Nanobody edits against the iron-sulfur subunit of menaquinol:cytochrome c oxidoreductase

The starting design is a nanobody that rests its CDR2 and CDR3 loops on strands of the target, the iron-sulfur subunit of an Alicyclobacillaceae menaquinol:cytochrome c oxidoreductase. All structures are computed, and each effect comes from comparing modelled interfaces rather than from measurement.

Target: MRDEAVHSHRGREWTRRQFLTYALGGTGAFIGASILAPLVTFSLDPLRRSTGSRFVEVGSIGEFNQDLPKQIHFKVAQADGWIQGEATMTAWVILKGQEVLAMSPRCTHLGCQVNGTVDAAGNPVPSTDGQWWFHCPCHGGRYTKYGINDPTTPPQRPLDVYEVKVDNGKVLLGPIHQRTV

Starting design: QVQLVESGGGLVQAGDSLRLACAASGITFSTYAMGWFRQAPGKEREYIARINSDGDMTYYADSVKGRYTISRDNAKNTAYLQMNSLKPEDTANYYCAANKSLGYTTEEEYYDYWGQGTQVTVSS

Computed backbone of the complex, before any changes:
């Protein structure tokens, strides 16, 4: 018996041309979708995100006072490349006249965290060092309760401030900015 | 009716100084923070300076820091912008704006009242 290589060339209604057309069309659609879908998603991603300032509610305005800064902690969504997470931010908040002043605790010398003047329970108390209410533990930087640096110590500018909104008696904090005085 | 009216704009040469004034009426001026913004041709309006209602806290954009000084006179209901060492890139229409003094902001939508602007042109 010679070869039994007899196999059906028929069994389907499709011609070679029909099959190749559908295979090429299907492959092209799959490749096109595989490329276009990520491109469209990435192109539209900025449009789906808020383009305005990002503000986080940190409390009611009545929780703050004109006498001494109050420390608060709040969480900010943080996307760093493909990793998403939350960063915990710290602010010292005091009322000055009608304004909310929200200060960053980051020392303006080399970035250590300043300490406010607090008691053993962590409650703000008056300074025991004249007008200097914030103290940097790293190199002895000092700041007033409004975050103004002692020019006789290493920091060369005041503590940075958060952008502030007040909506219906609620305080919201936004990006940090440097100030000059 | 609230009005903010800027004045003091004009044509100057690079290195010159100008002082802008913003006269306010129809508000309790001492309860408002005052800001200055500018718009160069074909560009978006940008924040340049802010002074709180008491006048003892001032803020500047990096582009003008050290050259511009914001001040106010609550007795005259007027805010000022002293502009020194002017450069051709400072050419813009300058606007004053009033924000109810509830906290520091650079965002235009939180300024309640706006002036009509005054043109500053700095030739090289």
């Amino acid at each position: 018996m010679r070869d039994e290589a007899v196999h059906s060339h028929r069994g389907r209604e499709w011609t070679r041309r029909q099959f190749l057309t559908y295979a090429l069309g299907g492959t092209g659609a799959f490749i096109g979708a595989s490329i276009l879908a990520p491109l469209v998603t990435f192109s539209l991603d900025p449009l789906r995100r808020s383009t305005g300032s990002r503000f986080v509610e940190v409390g009611s305005i009545g929780e703050f006072n004109q006498d001494l800064p109050k420390q608060i902690h709040f969480k900010v969504a943080q996307a760093d490349g493909w990793i998403q997470g939350e960063a915990t931010m710290t602010a010292w908040v005091i009322l000055k006249g009608q304004e909310v002043l929200a200060m960053s605790p980051r020392c303006t010398h080399l970035g250590c965290q300043v300490n406010g003047t607090v008691d053993a329970a962590g409650n703000p108390v008056p300074s025991t060092d004249g007008q200097w209410w914030f103290h940097c533990p790293c190199h002895g930087g000092r700041y007033t309760k409004y975050g103004i640096n002692d020019p006789t110590t290493p920091p060369q500018r005041p503590l940075d401030v958060y952008e502030v909104k007040v909506d219906n008696g609620k305080v919201l904090l936004g990006p940090i900015h440097q100030r000059t005085v | 009716q609230v009005q903010l009216v800027e004045s003091g704009g004009g044509l100057v040469q690079a290195g010159d100084s100008l002082r802008l004034a913003c006269a306010a009426s129809g508000i309790t001026f001492s309860t408002y923070a005052m800001g200055w913004f500018r718009q160069a041709p074909g560009k978006e309006r940008e924040y340049i300076a802010r002074i709180n209602s008491d006048g003892d806290m001032t803020y500047y954009a990096d582009s003008v820091k050290g050259r511009y000084t914001i001040s106010r006179d609550n007795a005259k209901n007027t805010a000022y912008l002293q502009m020194n060492s002017l450069k051709p890139e400072d050419t813009a229409n300058y606007y004053c704006a009033a924000n109810k003094s509830l906290g520091y902001t650079t965002e235009e939508e939180y300024y309640d009242y706006w002036g009509q602007g005054t043109q500053v042109t700095v030739s090289s």

Numbering is sequential along each chain, following no antibody scheme. In CDR2, binder Arg50 and Asp56 form salt bridges with target Glu99 and Lys96. In CDR3, binder Leu102 and Tyr104 pair their backbones with target Val100 and Val164. Each step edits the running best, initially this design, and is compared with it.

What does Thr106→His/Tyr110→Asp do? In CDR3, the Thr106 backbone hydrogen-bonds to target Glu163, while Tyr110 packs against and hydrogen-bonds to target Lys165.

Prediction: Binding is impaired. His106 packs and hydrogen-bonds with target Glu163 and His177, but Asp110 only grazes Lys165. The new contacts may not repay the lost ones.

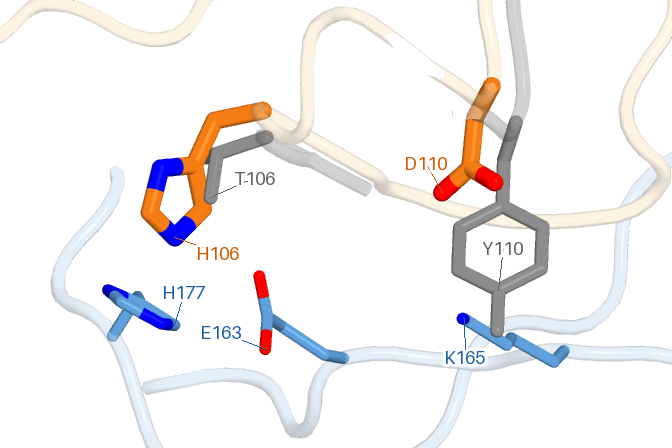
Thr106→His/Tyr110→Asp near target Glu163, Lys165 and His177, with old side chains gray, new ones orange and target residues blue. The close-ups each come from a single predicted structure, whose polar contacts are dashed; only those that persist from model to model count as bonds in the text.

How does Glu107→Leu/Tyr110→Arg fare? CDR3's Glu107 lies near the like-charged target Glu163, and Tyr110 holds target Lys165.

Prediction: The pair impairs binding, and no reliable pose emerges. Arginine might repel Lys165, but neither edit is tested alone.

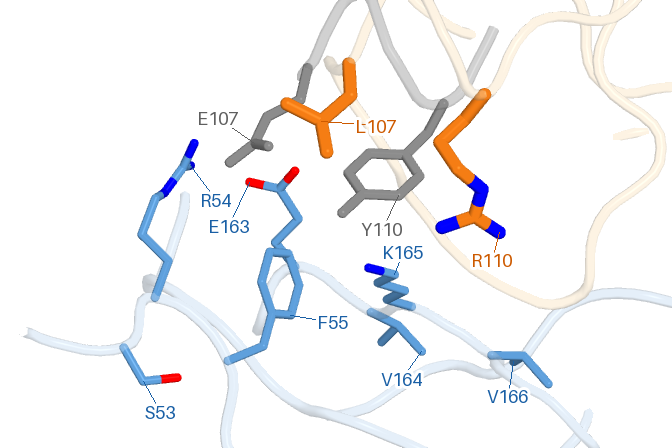
Glu107→Leu/Tyr110→Arg near target Phe55, Glu163 and Lys165.

What follows from Thr58→Asn/Leu102→Pro/Tyr104→Trp? CDR2's Thr58 brushes target Thr180 and Val181. Besides their backbone bonds, Leu102 packs against target Val166, and Tyr104 against Glu163 and His177.

Prediction: Binding improves greatly, and this becomes the running best. Trp104 keeps the tyrosine's contacts, adds target Val161 and Tyr162, and hydrogen-bonds to the Tyr162 backbone. Pro102 preserves the leucine's contacts, Asn58 remains peripheral, and binder Glu107 gains a salt bridge with target Lys165. The broader ring plausibly fits the strand better, though the edits share the credit.

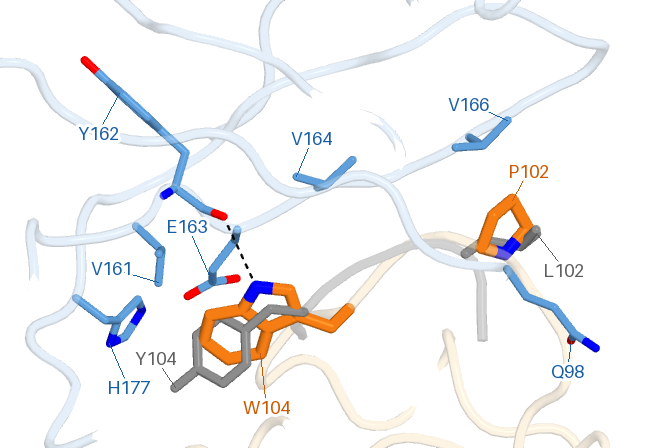
Tyr104→Trp/Leu102→Pro beside target Val161, Tyr162, His177 and Val166.

What about Met57→Gln/Tyr110→Ile? CDR2's Met57 lies against target Lys96, Glu99 and Leu101. Tyr110 now packs on target Lys165 and hydrogen-bonds to the Val166 backbone.

Prediction: This step severely impairs binding. Gln57 only skims the methionine's partners, and Ile110 makes no lasting contact. Lost packing at both sites is a likely cause.

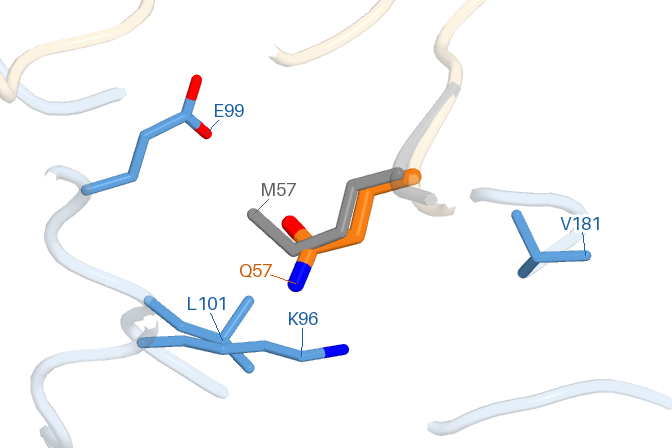
Met57→Gln near target Lys96, Glu99 and Leu101.

How does Met57→His/Thr105→Val compare? Met57 packs as before, and CDR3's Thr105 touches and hydrogen-bonds to target Glu163.

Prediction: Binding is strongly impaired. His57 keeps target Lys96 and hydrogen-bonds to Arg179 and the Val181 backbone, while Val105 packs against Phe55 and Lys165. As in the previous step, binder Trp104 loses its bond to target Tyr162. Position 57 may prefer a flexible, nonpolar chain.

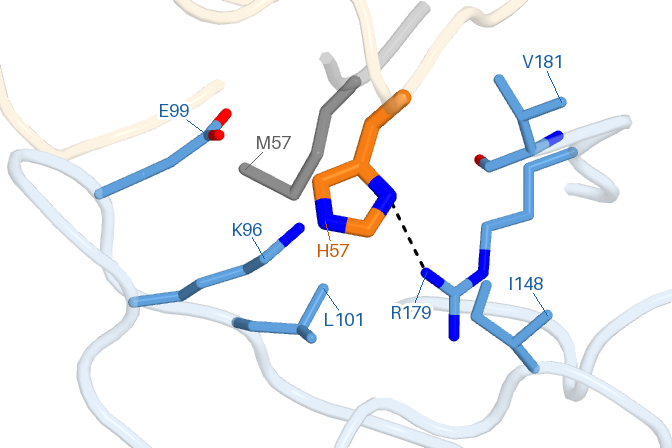
Met57→His near target Lys96, Arg179 and Val181.

What happens with Tyr59→Thr/Tyr110→Asp? CDR2's Tyr59 rests on target Val161 and Arg179, and Tyr110 on Lys165.

Prediction: The pair improves binding and is carried forward. Thr59 packs against target His177, and Asp110 forms a salt bridge with Lys165. Binder Met57 shifts onto target Arg179, and Asn58 bonds to the Thr180 backbone, suggesting that a smaller residue 59 lets CDR2 resettle. Asp110 made no such bridge in the first step, so its value seems to depend on its surroundings.

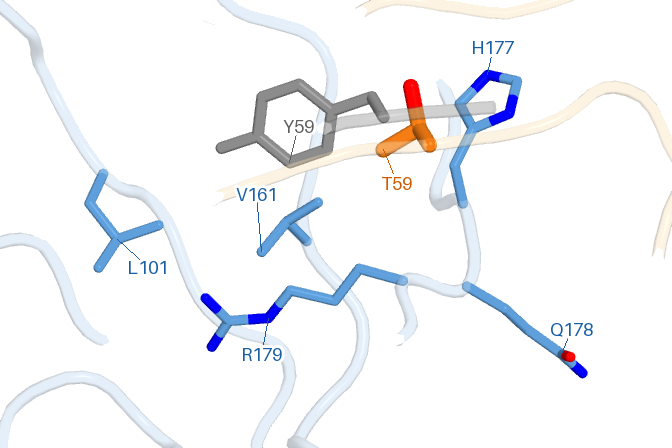
Tyr59→Thr near target Val161, His177 and Arg179.

What is the effect of Thr31→Ser/Trp104→Tyr? CDR1's Thr31 hardly reaches target Gln98, while Trp104 covers Tyr162, Glu163 and His177.

Prediction: Binding is badly impaired. Ser31 has no stable contact. Tyr104 retains its backbone pairing with target Val164 but packs only on Val161, losing the Tyr162 bond. Because Thr31 contributed so little contact, the smaller ring is the likelier cause.

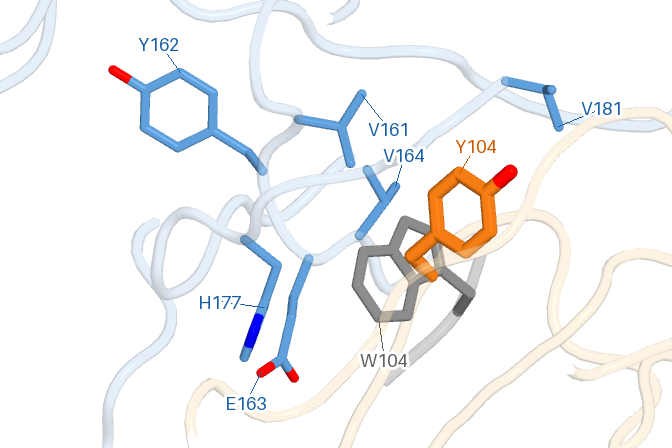
Trp104→Tyr near target Val161, Tyr162, Glu163 and His177.

How does Thr59→Ala/Asp110→Asn turn out? Thr59 touches target His177, and Asp110 pairs with Lys165.

Prediction: The edits greatly impair binding. Ala59 packs against target Arg179 instead, neutral Asn110 only grazes Lys165, and binder Asn58 loses its side-chain bonds to target Thr180. Giving up the salt bridge without gaining packing may contribute.

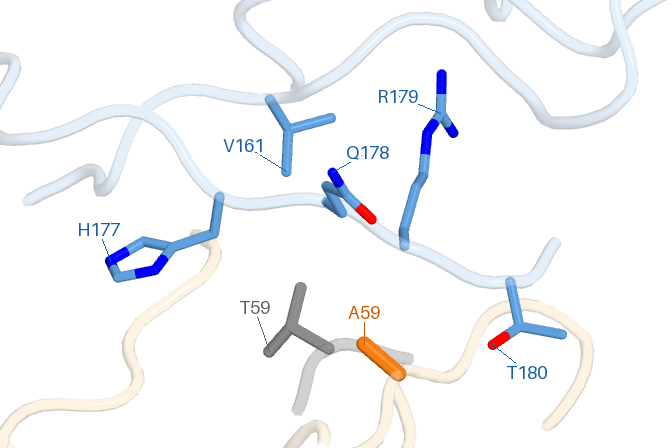
Thr59→Ala near target His177 and Arg179.

What does Asp56→Trp/Thr59→Asp bring? Asp56 forms a salt bridge with target Lys96, and Thr59 rests on His177.

Prediction: Binding is impaired. Trp56 packs against target Lys96 and Leu101, while Asp59 scarcely reaches His177 and Gln178. The ring may not compensate for the lost charge pair and threonine contact.

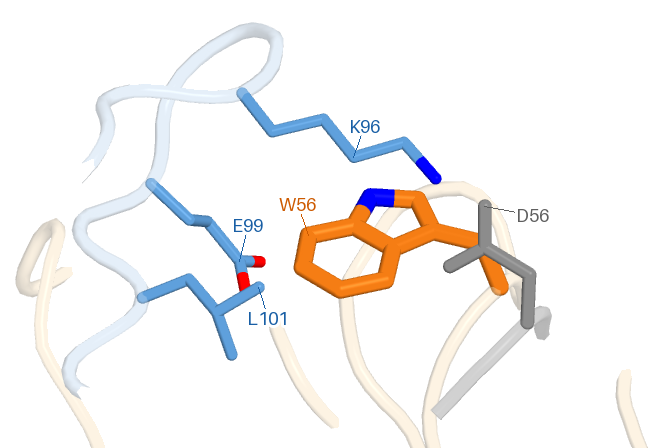
Asp56→Trp near target Lys96 and Leu101.

What comes of Asn58→Phe/Asp110→His? Asn58 hydrogen-bonds with target Thr180 and Val181, and Asp110 pairs with Lys165.

Prediction: Binding improves, giving a new running best. Phe58 packs against both chain-end residues and pairs its backbone with Thr180. His110 packs on Lys165, so that salt bridge is dispensable here. Binder Asp54 gains one with target Lys96, and Thr59 moves onto Arg179. The added ring packing plausibly outweighs the lost polar bonds.

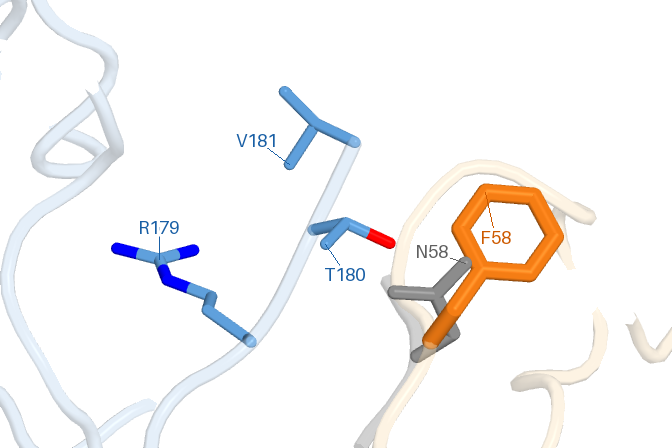
Asn58→Phe near target Arg179, Thr180 and Val181.

How does Arg50→Lys/Phe58→Leu/Ser101→Tyr fare? Arg50 pairs with target Glu99, Phe58 covers Thr180 and Val181, and CDR3's Ser101 brushes Gln98 and Glu99.

Prediction: Binding is severely impaired, with no dependable pose. Shorter reach at 50, less surface at 58 or crowding at 101 could each be responsible.

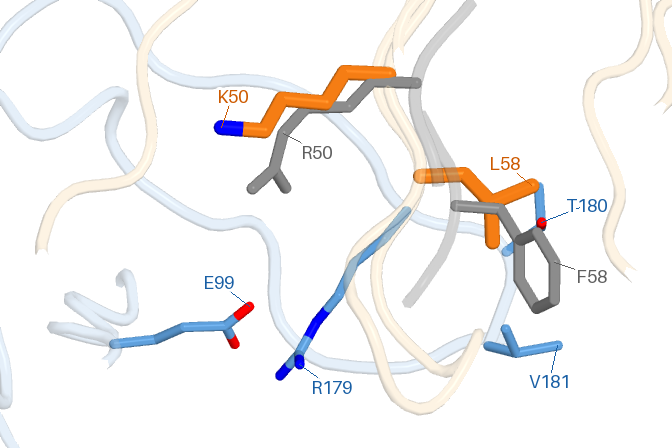
Phe58→Leu/Arg50→Lys near target Glu99, Thr180 and Val181.

What about Arg50→Glu/Asp54→Ser? These CDR2 residues form salt bridges with target Glu99 and Lys96, respectively.

Prediction: This strongly impairs binding and leaves the pose uncertain. Neither replacement can make the original bridge, and Glu50 would probably repel target Glu99.

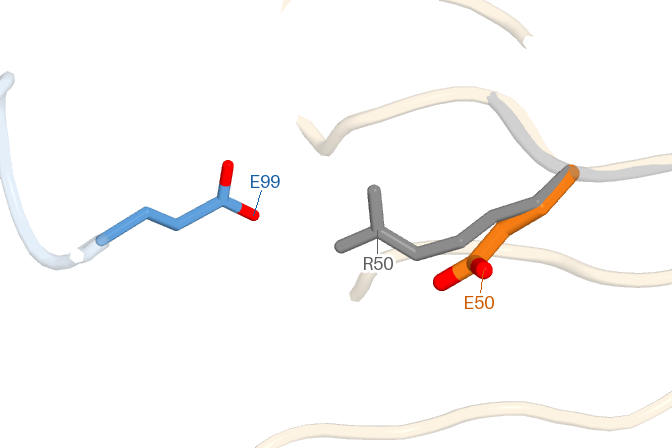
Arg50→Glu beside target Glu99, overlaid on the running best's pose.

What does Ser101→Asn/Gly103→Ile do? In CDR3, Ser101 lightly touches target Gln98 and Glu99, and Gly103 grazes Val164 and Val166.

Prediction: Binding is greatly impaired, and no trustworthy pose is found. Larger side chains may disturb the neighboring backbone pairing, though no contacts are available to confirm this.

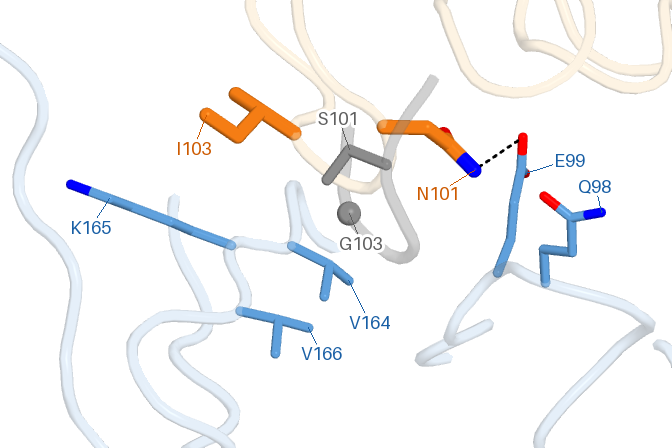
Gly103→Ile/Ser101→Asn near target Gln98, Glu99, Val164 and Val166.

What follows from Phe58→Trp/Lys100→Leu? Phe58 packs against target Thr180 and Val181, while CDR3's Lys100 has no consistent target contact.

Prediction: The pair badly impairs binding, without a reliable pose. Tryptophan may be too bulky, or Lys100 may support the loop's shape; the cause is unresolved.

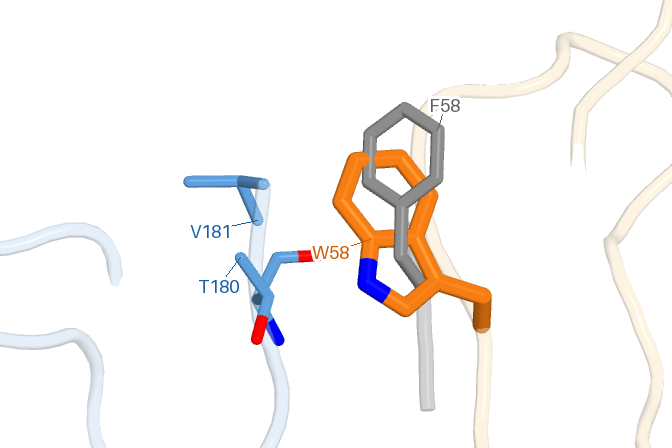
Phe58→Trp near target Thr180 and Val181.

How does Ser53→Lys/Trp104→Tyr compare? CDR2's Ser53 just reaches target Glu99, and Trp104 spans Val161 to Val164 and His177.

Prediction: Binding is strongly impaired, and the pose is unresolved. This echoes the earlier return to tyrosine, although Lys53 may also contribute.

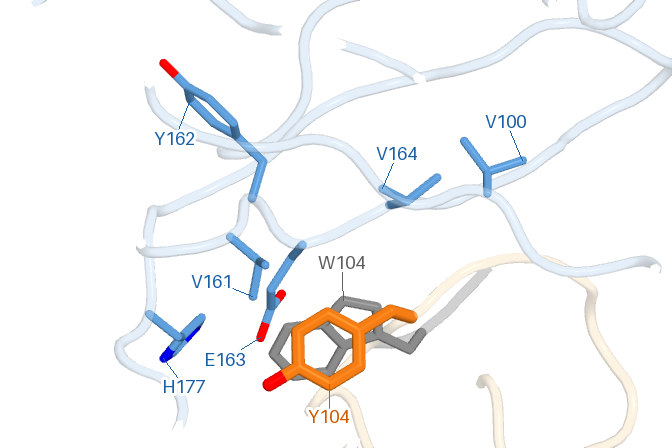
Trp104→Tyr beside target Val161, Tyr162, Glu163 and His177.

The best design overall carries Thr58→Phe/Tyr59→Thr/Leu102→Pro/Tyr104→Trp/Tyr110→His. It has a confidently modelled interface and is predicted to bind far better than the start.

Final design: QVQLVESGGGLVQAGDSLRLACAASGITFSTYAMGWFRQAPGKEREYIARINSDGDMFTYADSVKGRYTISRDNAKNTAYLQMNSLKPEDTANYYCAANKSPGWTTEEEHYDYWGQGTQVTVSS

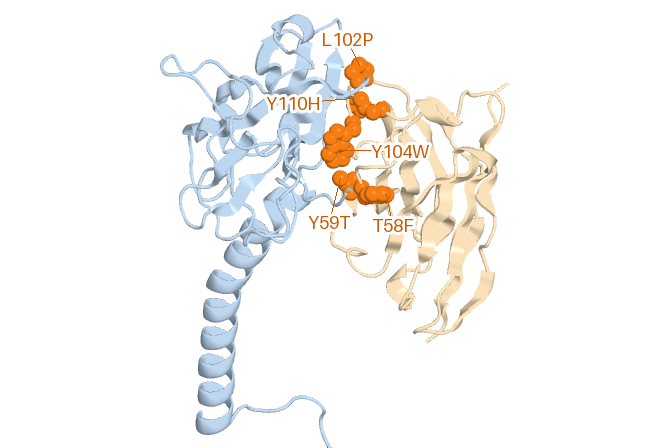
The final complex, with the target pale blue, the binder pale orange and side chains that differ from the start as orange spheres.

The predictions favor a CDR3 that pairs its backbone with target Val100 and Val164, with proline at binder position 102 and tryptophan at 104 covering target Val161, Tyr162, Glu163 and His177. Binder Thr106 supplies hydrogen bonds to target Glu163, while Glu107 and His110 meet target Lys165 through charge and packing. In CDR2, they favor Arg50 opposite target Glu99, Asp54 and Asp56 opposite target Lys96, and Met57, Phe58 and Thr59 packed around target Arg179 to Val181.

Because edits came in groups, the cautions are inferences. The predictions argue against tyrosine at binder position 104, polar replacements at 57, larger residues at 101 and 103, and removing or reversing CDR2's charge pairs.